The target is the pyocin activator protein PrtN: MTTLPATLEQLRRRYDRPCLPLDEVRAEWLPHINSEEHLLKQIRLGRIRLRYTRLHSRKGIPVVYLDDLARWLLSRNPSNTQPAGHLPAFNSNGDTAP

The starting binder is a nanobody: EVQLVESGGGLVQPGGSLTLSCAASGSISSIGIMAWYRQAPGKKRELVAGIYRPGLTFYMDSVKGRFTISRDNAKNSVYLQMNSLRAEDTAVYYCAASVDKDDGYEEYWGQGTLVTVSS

Predicted starting complex, target first:
Amino acid sequence: MTTLPATLEQLRRRYDRPCLPLDEVRAEWLPHINSEEHLLKQIRLGRIRLRYTRLHSRKGIPVVYLDDLARWLLSRNPSNTQPAGHLPAFNSNGDTAP
Amino acid sequence: EVQLVESGGGLVQPGGSLTLSCAASGSISSIGIMAWYRQAPGKKRELVAGIYRPGLTFYMDSVKGRFTISRDNAKNSVYLQMNSLRAEDTAVYYCAASVDKDDGYEEYWGQGTLVTVSS
């Protein structure tokens, strides 16, 4: 079973930074969403459960820390999703859509 | 709509190797994950390995170190290299694609390819 530490380790090898700009995450991981503004809307609506942080102030650029990215990726991993018939708990996971 | 075609199954001796291929066609630009599943007679279908669009991979524990998933973006294909095969790996192997949507994802499945590991 794929775990959070294993996923985070892969992300750390891929990126040598603690966080990524949200638009970089969009372009690489969610390319069907064609702008940062649209991604922010989907997150606000609860459709995409990807946690982000604004650096320095509420005017700062939105970034995704690698541990939050890892949690979202695990929620998409079929070996970690809950069976159909229950809504997943938000705080264990990001997007676990069936 | 996505269509998936598996190939590469067959009969192989224990300890041998085999490469499965899955070619994707149709509306493939939104595929976020491609994965291999397997189902042995009388058992539930189980996830074997998967690959996210940017290239991160995941494996079930019993195949880790023996199987490698990869993708060829030019051919819209994923491959499962299976080494050190065991009788327990005998199953029908299915390719699956998870297509990202604004409000979730849709799954598409191939028809399956049989792998038999036998003396």

The site is a mix of helices and loops. The nanobody's CDR2 covers target Q10, L11, R14, E28, W29, P31 and L73, with binder F58 reaching target N77 and P78. In CDR3, D100 forms a salt bridge with target R76, while D102 meets target H38 and Q42. Numbering is sequential along each chain and follows no antibody scheme. All structures and outcomes here come from a model that predicts and scores the interface, and none has been checked by experiment.

## Mutant 1: R53S/P54N

R53S/P54N is predicted to bind worse than the starting design and is dropped. In CDR2, R53 rests on target P31, while P54 lies against target E28 and W29 and hydrogen-bonds through its backbone to target R14. The mutant cannot be placed reliably. Losing proline's rigidity may loosen the loop, but either substitution could be responsible.

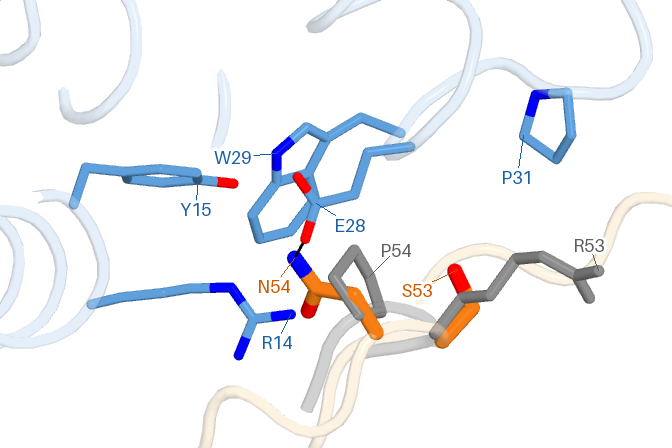
P54N and R53S near target R14, Y15, E28, W29 and P31, with old side chains gray, new ones orange and target residues blue. The close-ups each come from a single predicted structure, whose polar contacts are dashed; only those that persist from model to model count as bonds in the text.

## Mutant 2: T57P/D102Y

With T57P/D102Y the modelled interface improves, and both are carried forward. P57 in CDR2 keeps the backbone hydrogen bond to target Q10. Y102 gives up aspartate's hydrogen bond to target H38 but stays against target Q42. The binder shifts, letting Y52 hydrogen-bond to target N77 and framework M60 touch target S79. The gain may come from this reseating, and neither substitution can be singled out.

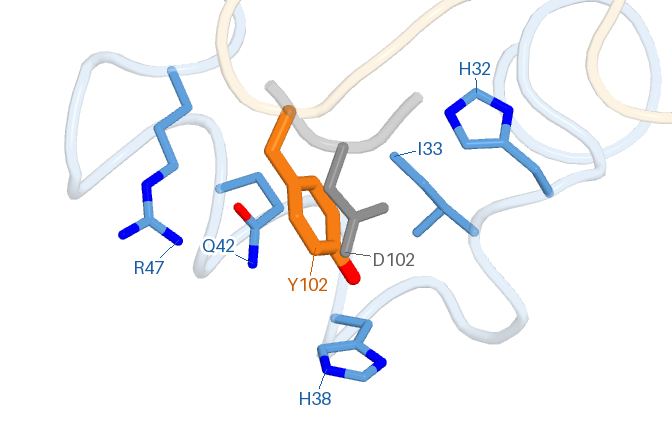
D102Y among target H32, I33, H38, Q42 and R47.

## Mutant 3: G104D

G104D is predicted to be harmless, though no better than the best design so far, and is not kept. This CDR3 glycine has no stable contact and the aspartate only grazes target R76, so little seems to be exchanged.

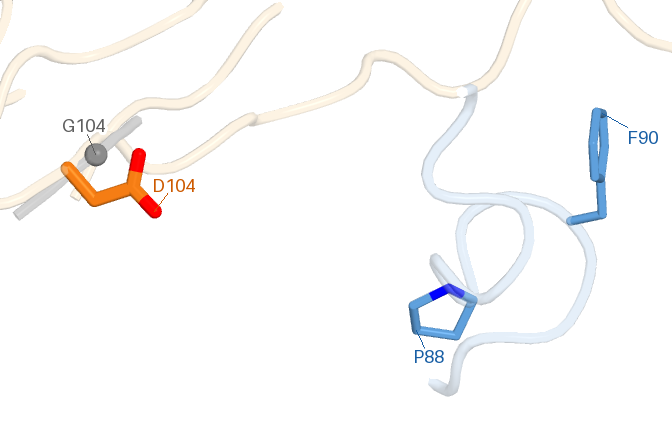
G104D beside target P88 and F90.

## Mutant 4: R53V/L56S/F58L

R53V/L56S/F58L is far inferior by the score and is discarded. It shrinks three CDR2 side chains: R53 on target P31, L56 on target Q10 and W29, and F58 on target N77 and P78. No dependable binding mode emerges. Loss of nonpolar packing is a plausible cause, although the share of each substitution is unknown.

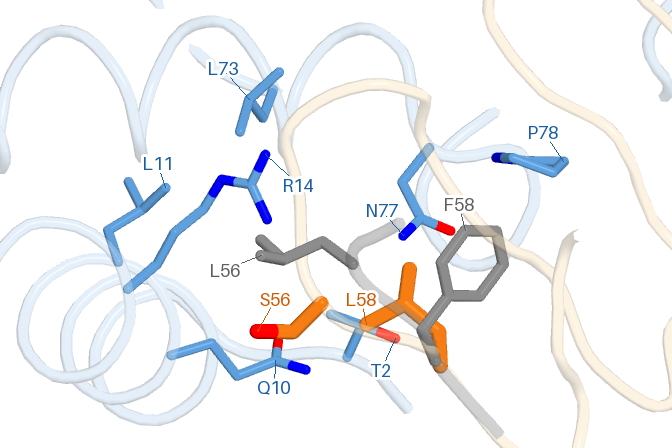
F58L and L56S laid onto the earlier pose, near target Q10, L11, R14, L73, N77 and P78.

## Mutant 5: M34I

M34I leaves predicted binding about the same, so methionine stays. Neither side chain at this CDR1 position makes a lasting contact with the target, which fits the lack of effect.

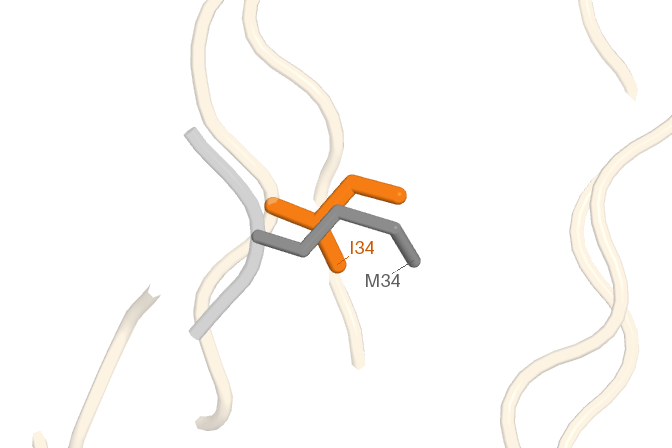
M34I, with no target residue close enough to draw.

## Mutant 6: F58T/Y102L/E107P

With F58T/Y102L/E107P the modelled interface deteriorates sharply, and none is kept. Two aromatic contacts are replaced, F58 on target N77 and P78 and Y102 on target Q42. E107 has no steady partner, but a proline there could constrain the CDR3 backbone. The mutant's placement is too uncertain to separate these possibilities.

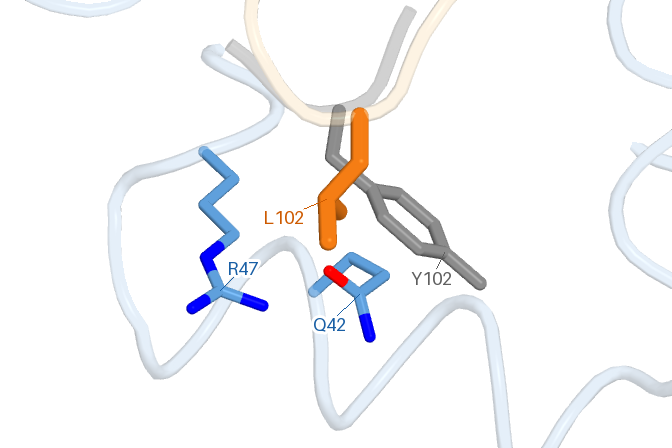
Y102L laid onto the earlier pose, beside target Q42 and R47.

## Mutant 7: I33L/Y102T/D103L

I33L/Y102T/D103L is predicted to be very harmful and is set aside. Beforehand, the binder's I33 in CDR1 leans on target R76, Y102 on target Q42, and D103 just reaches target R47. Removing a ring and a negative charge near that arginine may matter, but there is no trustworthy pose to check this against.

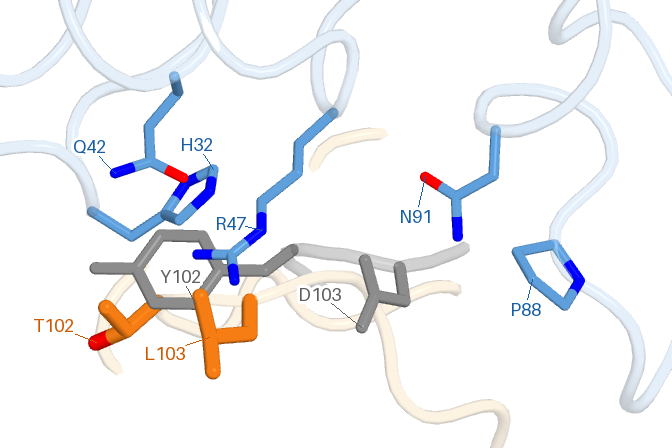
Y102T and D103L laid onto the earlier pose, near target H32, Q42, R47, P88 and N91.

## Mutant 8: S30L/P54Q/Y105Q

S30L/P54Q/Y105Q is predicted to bind far worse and is dropped. S30 in CDR1 sits against target H32, P54 against target E28 and W29, and Y105 in CDR3 brushes target H86, L87 and F90. As in mutant 1, P54 is replaced and the model finds no convincing arrangement. That suggests the proline matters, without isolating it.

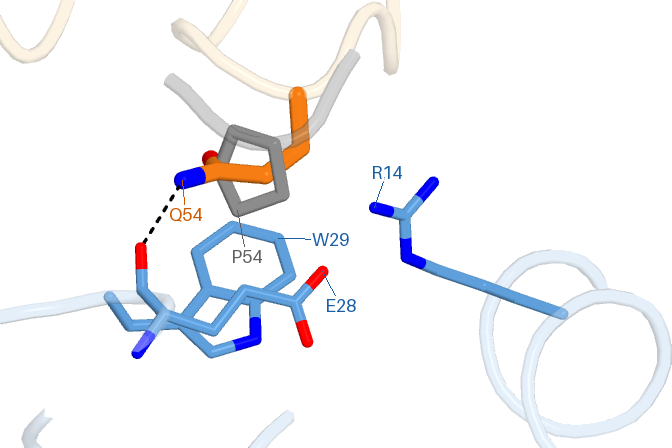
P54Q beside target R14, E28 and W29.

## Mutant 9: L56F/E107V

L56F/E107V is inferior by the score, leaving mutant 2 as the best design so far. F56 adds target T7 and L11 to leucine's contacts with target Q10 and W29. V107 skims target P78 and F90, where glutamate has no steady contact. However, the binder shifts: its L47 and F58 leave target P78, and Y52 loses its hydrogen bond to target N77. Those losses may outweigh the added packing.

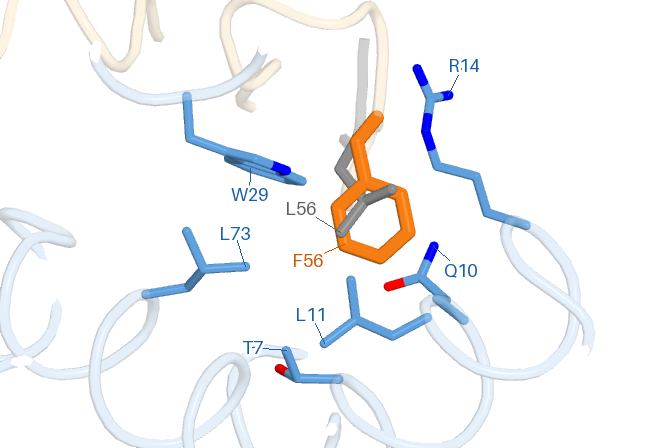
L56F among target T7, Q10, L11, R14, W29 and L73.

## Mutant 10: L56F/S98F/E107V

L56F/S98F/E107V is predicted to bind far better, and all three are carried forward. F56 covers target Q10, L11, R14 and W29, and V107 meets target F90. In CDR3, where S98 has no stable partner, F98 settles on target P78. The pose moves, taking binder I33 off target R76.

Only S98F separates this from mutant 9, so it makes the difference in this background. Aromatic rings pack well against proline, which offers a likely reason.

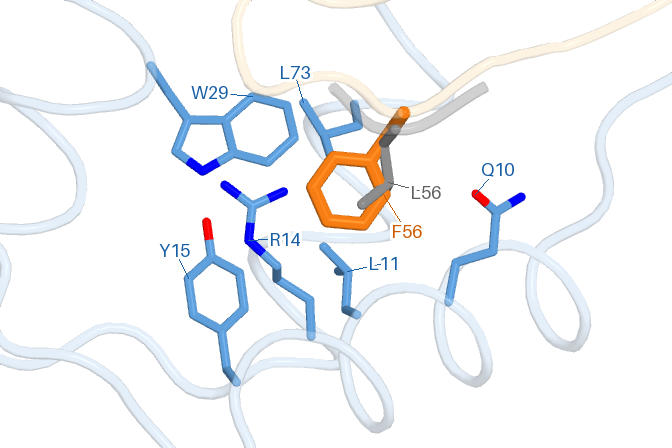
L56F among target Q10, L11, R14, Y15, W29 and L73.

## Mutant 11: F56E

With F56E the modelled interface deteriorates greatly, so F56 stays. Glutamate gains a hydrogen bond to target Q10 and a salt bridge with target R14, and still touches target W29, but loses target L11. The backbone of binder K101 also gains a hydrogen bond to target R76. These polar bonds apparently cannot repay the loss of the ring and the cost of partly burying a charge.

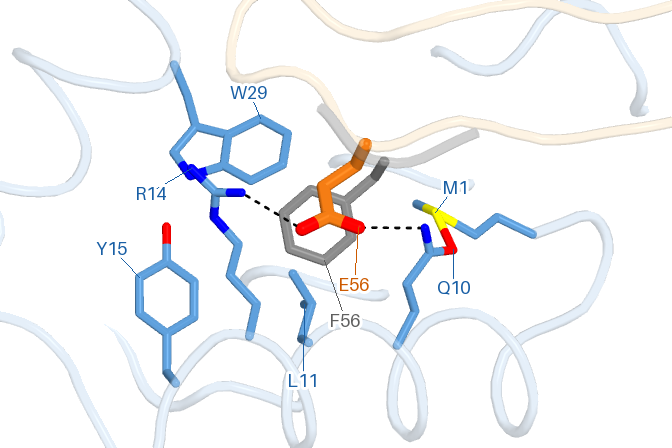
F56E among target M1, Q10, L11, R14, Y15 and W29.

## Mutant 12: S29E/G104D

S29E/G104D is superior by the score and becomes the best design so far. Like serine, E29 in CDR1 only grazes target P31 and H32. D104 trades glycine's backbone hydrogen bond to target R76 for glancing contact with target R76 and H86. Nearby, Y102 gains a backbone hydrogen bond to target R76 while losing a bond to target H38, and D103 settles against target R47.

A rearranged CDR3 may explain the gain. G104D alone is neutral in mutant 3, but that background differs, so the credit stays with the pair.

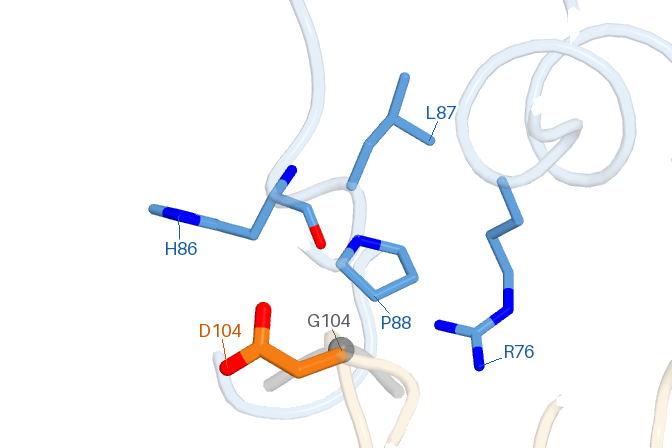
G104D near target R76, H86, L87 and P88.

## Mutant 13: Y108W

Y108W makes no real difference to predicted binding and is not adopted. Tryptophan at the end of CDR3 reaches target N91, where tyrosine has no consistent contact. That added packing may be too peripheral to count.

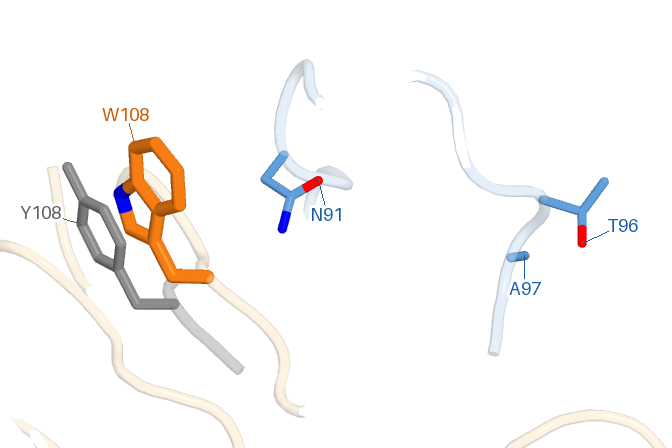
Y108W near target N91, T96 and A97.

## Mutant 14: R53H/V107N

R53H/V107N is about level by the score and is left behind. Histidine rests on target P31 as arginine does. V107 has no steady contact in the best design so far, whereas N107 hydrogen-bonds to the backbone of target A84. The pose shifts, bringing F56 onto target T7 and restoring Y102's bond to target H38. The contacts do not explain why these additions bring no benefit.

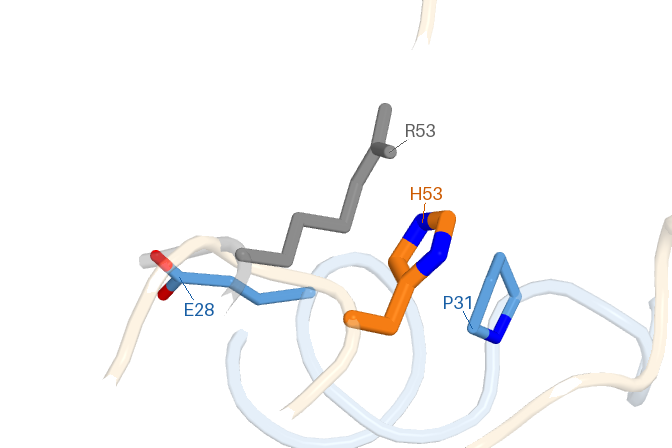
R53H beside target E28 and P31.

## Mutant 15: F56L/F98D

F56L/F98D is predicted to bind much worse, so both phenylalanines remain. Leucine keeps target Q10 and W29 but loses target L11, R14 and Y15. Aspartate leaves target P78 and scarcely reaches target R76. As the binder shifts, Y102 loses its contacts with target R47, I48 and R76. Binder I33 regains target R76 and D103 forms a salt bridge with target R47, apparently too little to offset the lost aromatic packing.

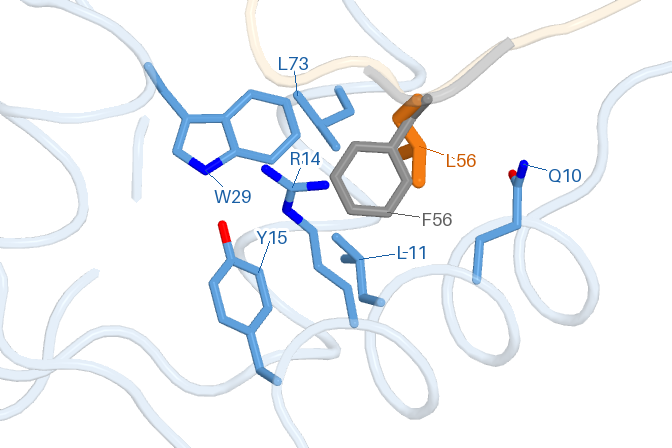
F56L among target Q10, L11, R14, Y15, W29 and L73.

## Mutant 16: Y105W

Y105W is predicted to be helpful and is carried forward. Tyrosine already lies against target R76, and tryptophan keeps that contact while adding a hydrogen bond to the same residue's backbone. An indole offers both a broad face for arginine and an NH donor, which probably accounts for the gain.

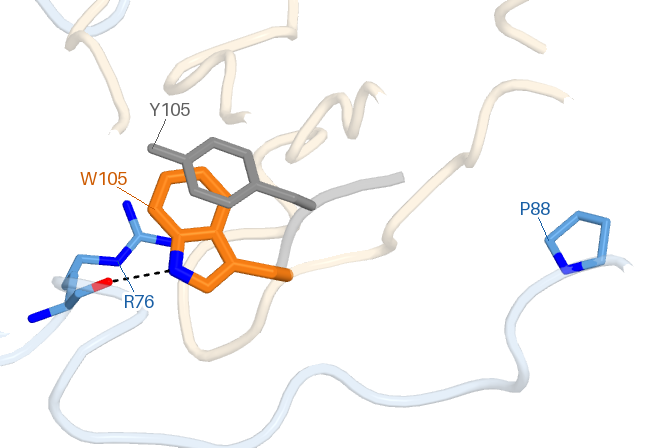
Y105W beside target R76 and P88.

## Mutant 17: R53L

With R53L the modelled interface holds about steady, and arginine is retained. Leucine also rests on target P31, and F56 picks up target T7. Together with the histidine in mutant 14, this suggests that position 53 supplies packing and does not need a positive charge.

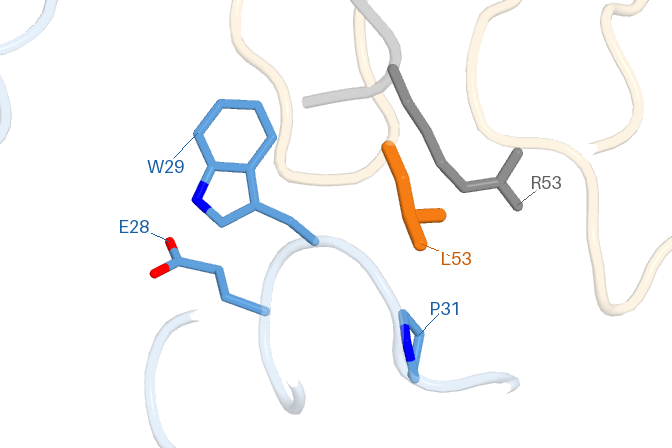
R53L near target E28, W29 and P31.

## Mutant 18: P54N/F56L

P54N/F56L is far inferior by the score and is discarded. N54 preserves proline's contacts with target R14, E28 and W29. Position 56, however, goes from covering target M1, Q10, L11, R14 and W29 to touching only Q10. That is the visible loss, though a more flexible CDR2 may also contribute.

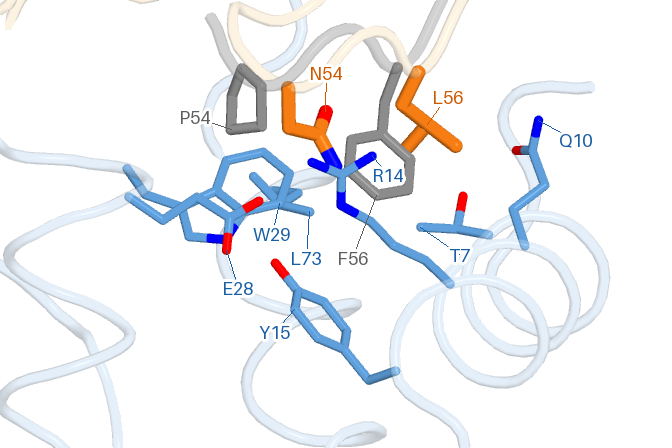
F56L and P54N near target Q10, R14, Y15, E28, W29 and L73.

## The overall best design

Mutant 16 is the overall best, carrying S29E/L56F/T57P/S98F/D102Y/G104D/Y105W/E107V. It is predicted to bind far better than the start, and its interface is modelled with confidence.

Its sequence is: EVQLVESGGGLVQPGGSLTLSCAASGSIESIGIMAWYRQAPGKKRELVAGIYRPGFPFYMDSVKGRFTISRDNAKNSVYLQMNSLRAEDTAVYYCAAFVDKYDDWEVYWGQGTLVTVSS

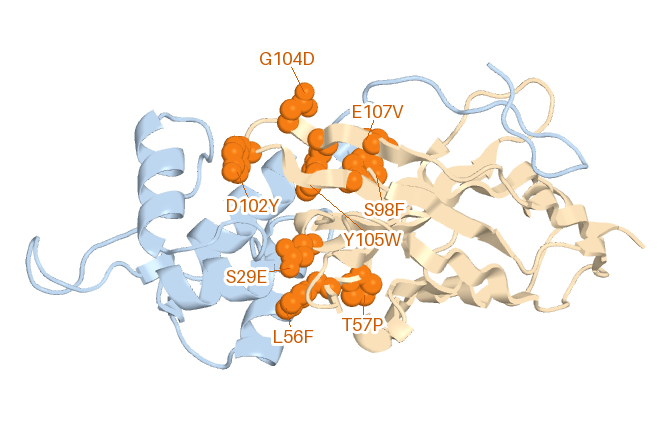
The final complex, with the target pale blue, the binder pale orange and side chains that differ from the start as orange spheres.

## What PrtN wants from a binder

The predictions favor aromatic side chains spread over several patches. The best-isolated evidence is for F56 against target L11, R14 and W29, F98 against target P78, and W105 against target R76. Context matters, since L56F/E107V is predicted to help only when joined by S98F.

Around these, the favored design keeps Y52 on target W29, L73 and N77, P54 on target E28 and W29, and F58 on target N77 and P78. In CDR3, acidic D100 pairs with target R76, and Y102 covers target I33, Q42, R47 and I48. None of these is tested alone. Position 53 accepts arginine, histidine or leucine over target P31, and the conservative substitutions at 34 and 108 change little.

The predictions argue against glutamate at 56, even with its salt bridge, and against combinations that replace P54 or strip the rings from 56, 58, 98 or 102. They favor adding well-seated aromatic surface while keeping the binder's hold on target W29, R76 and P78.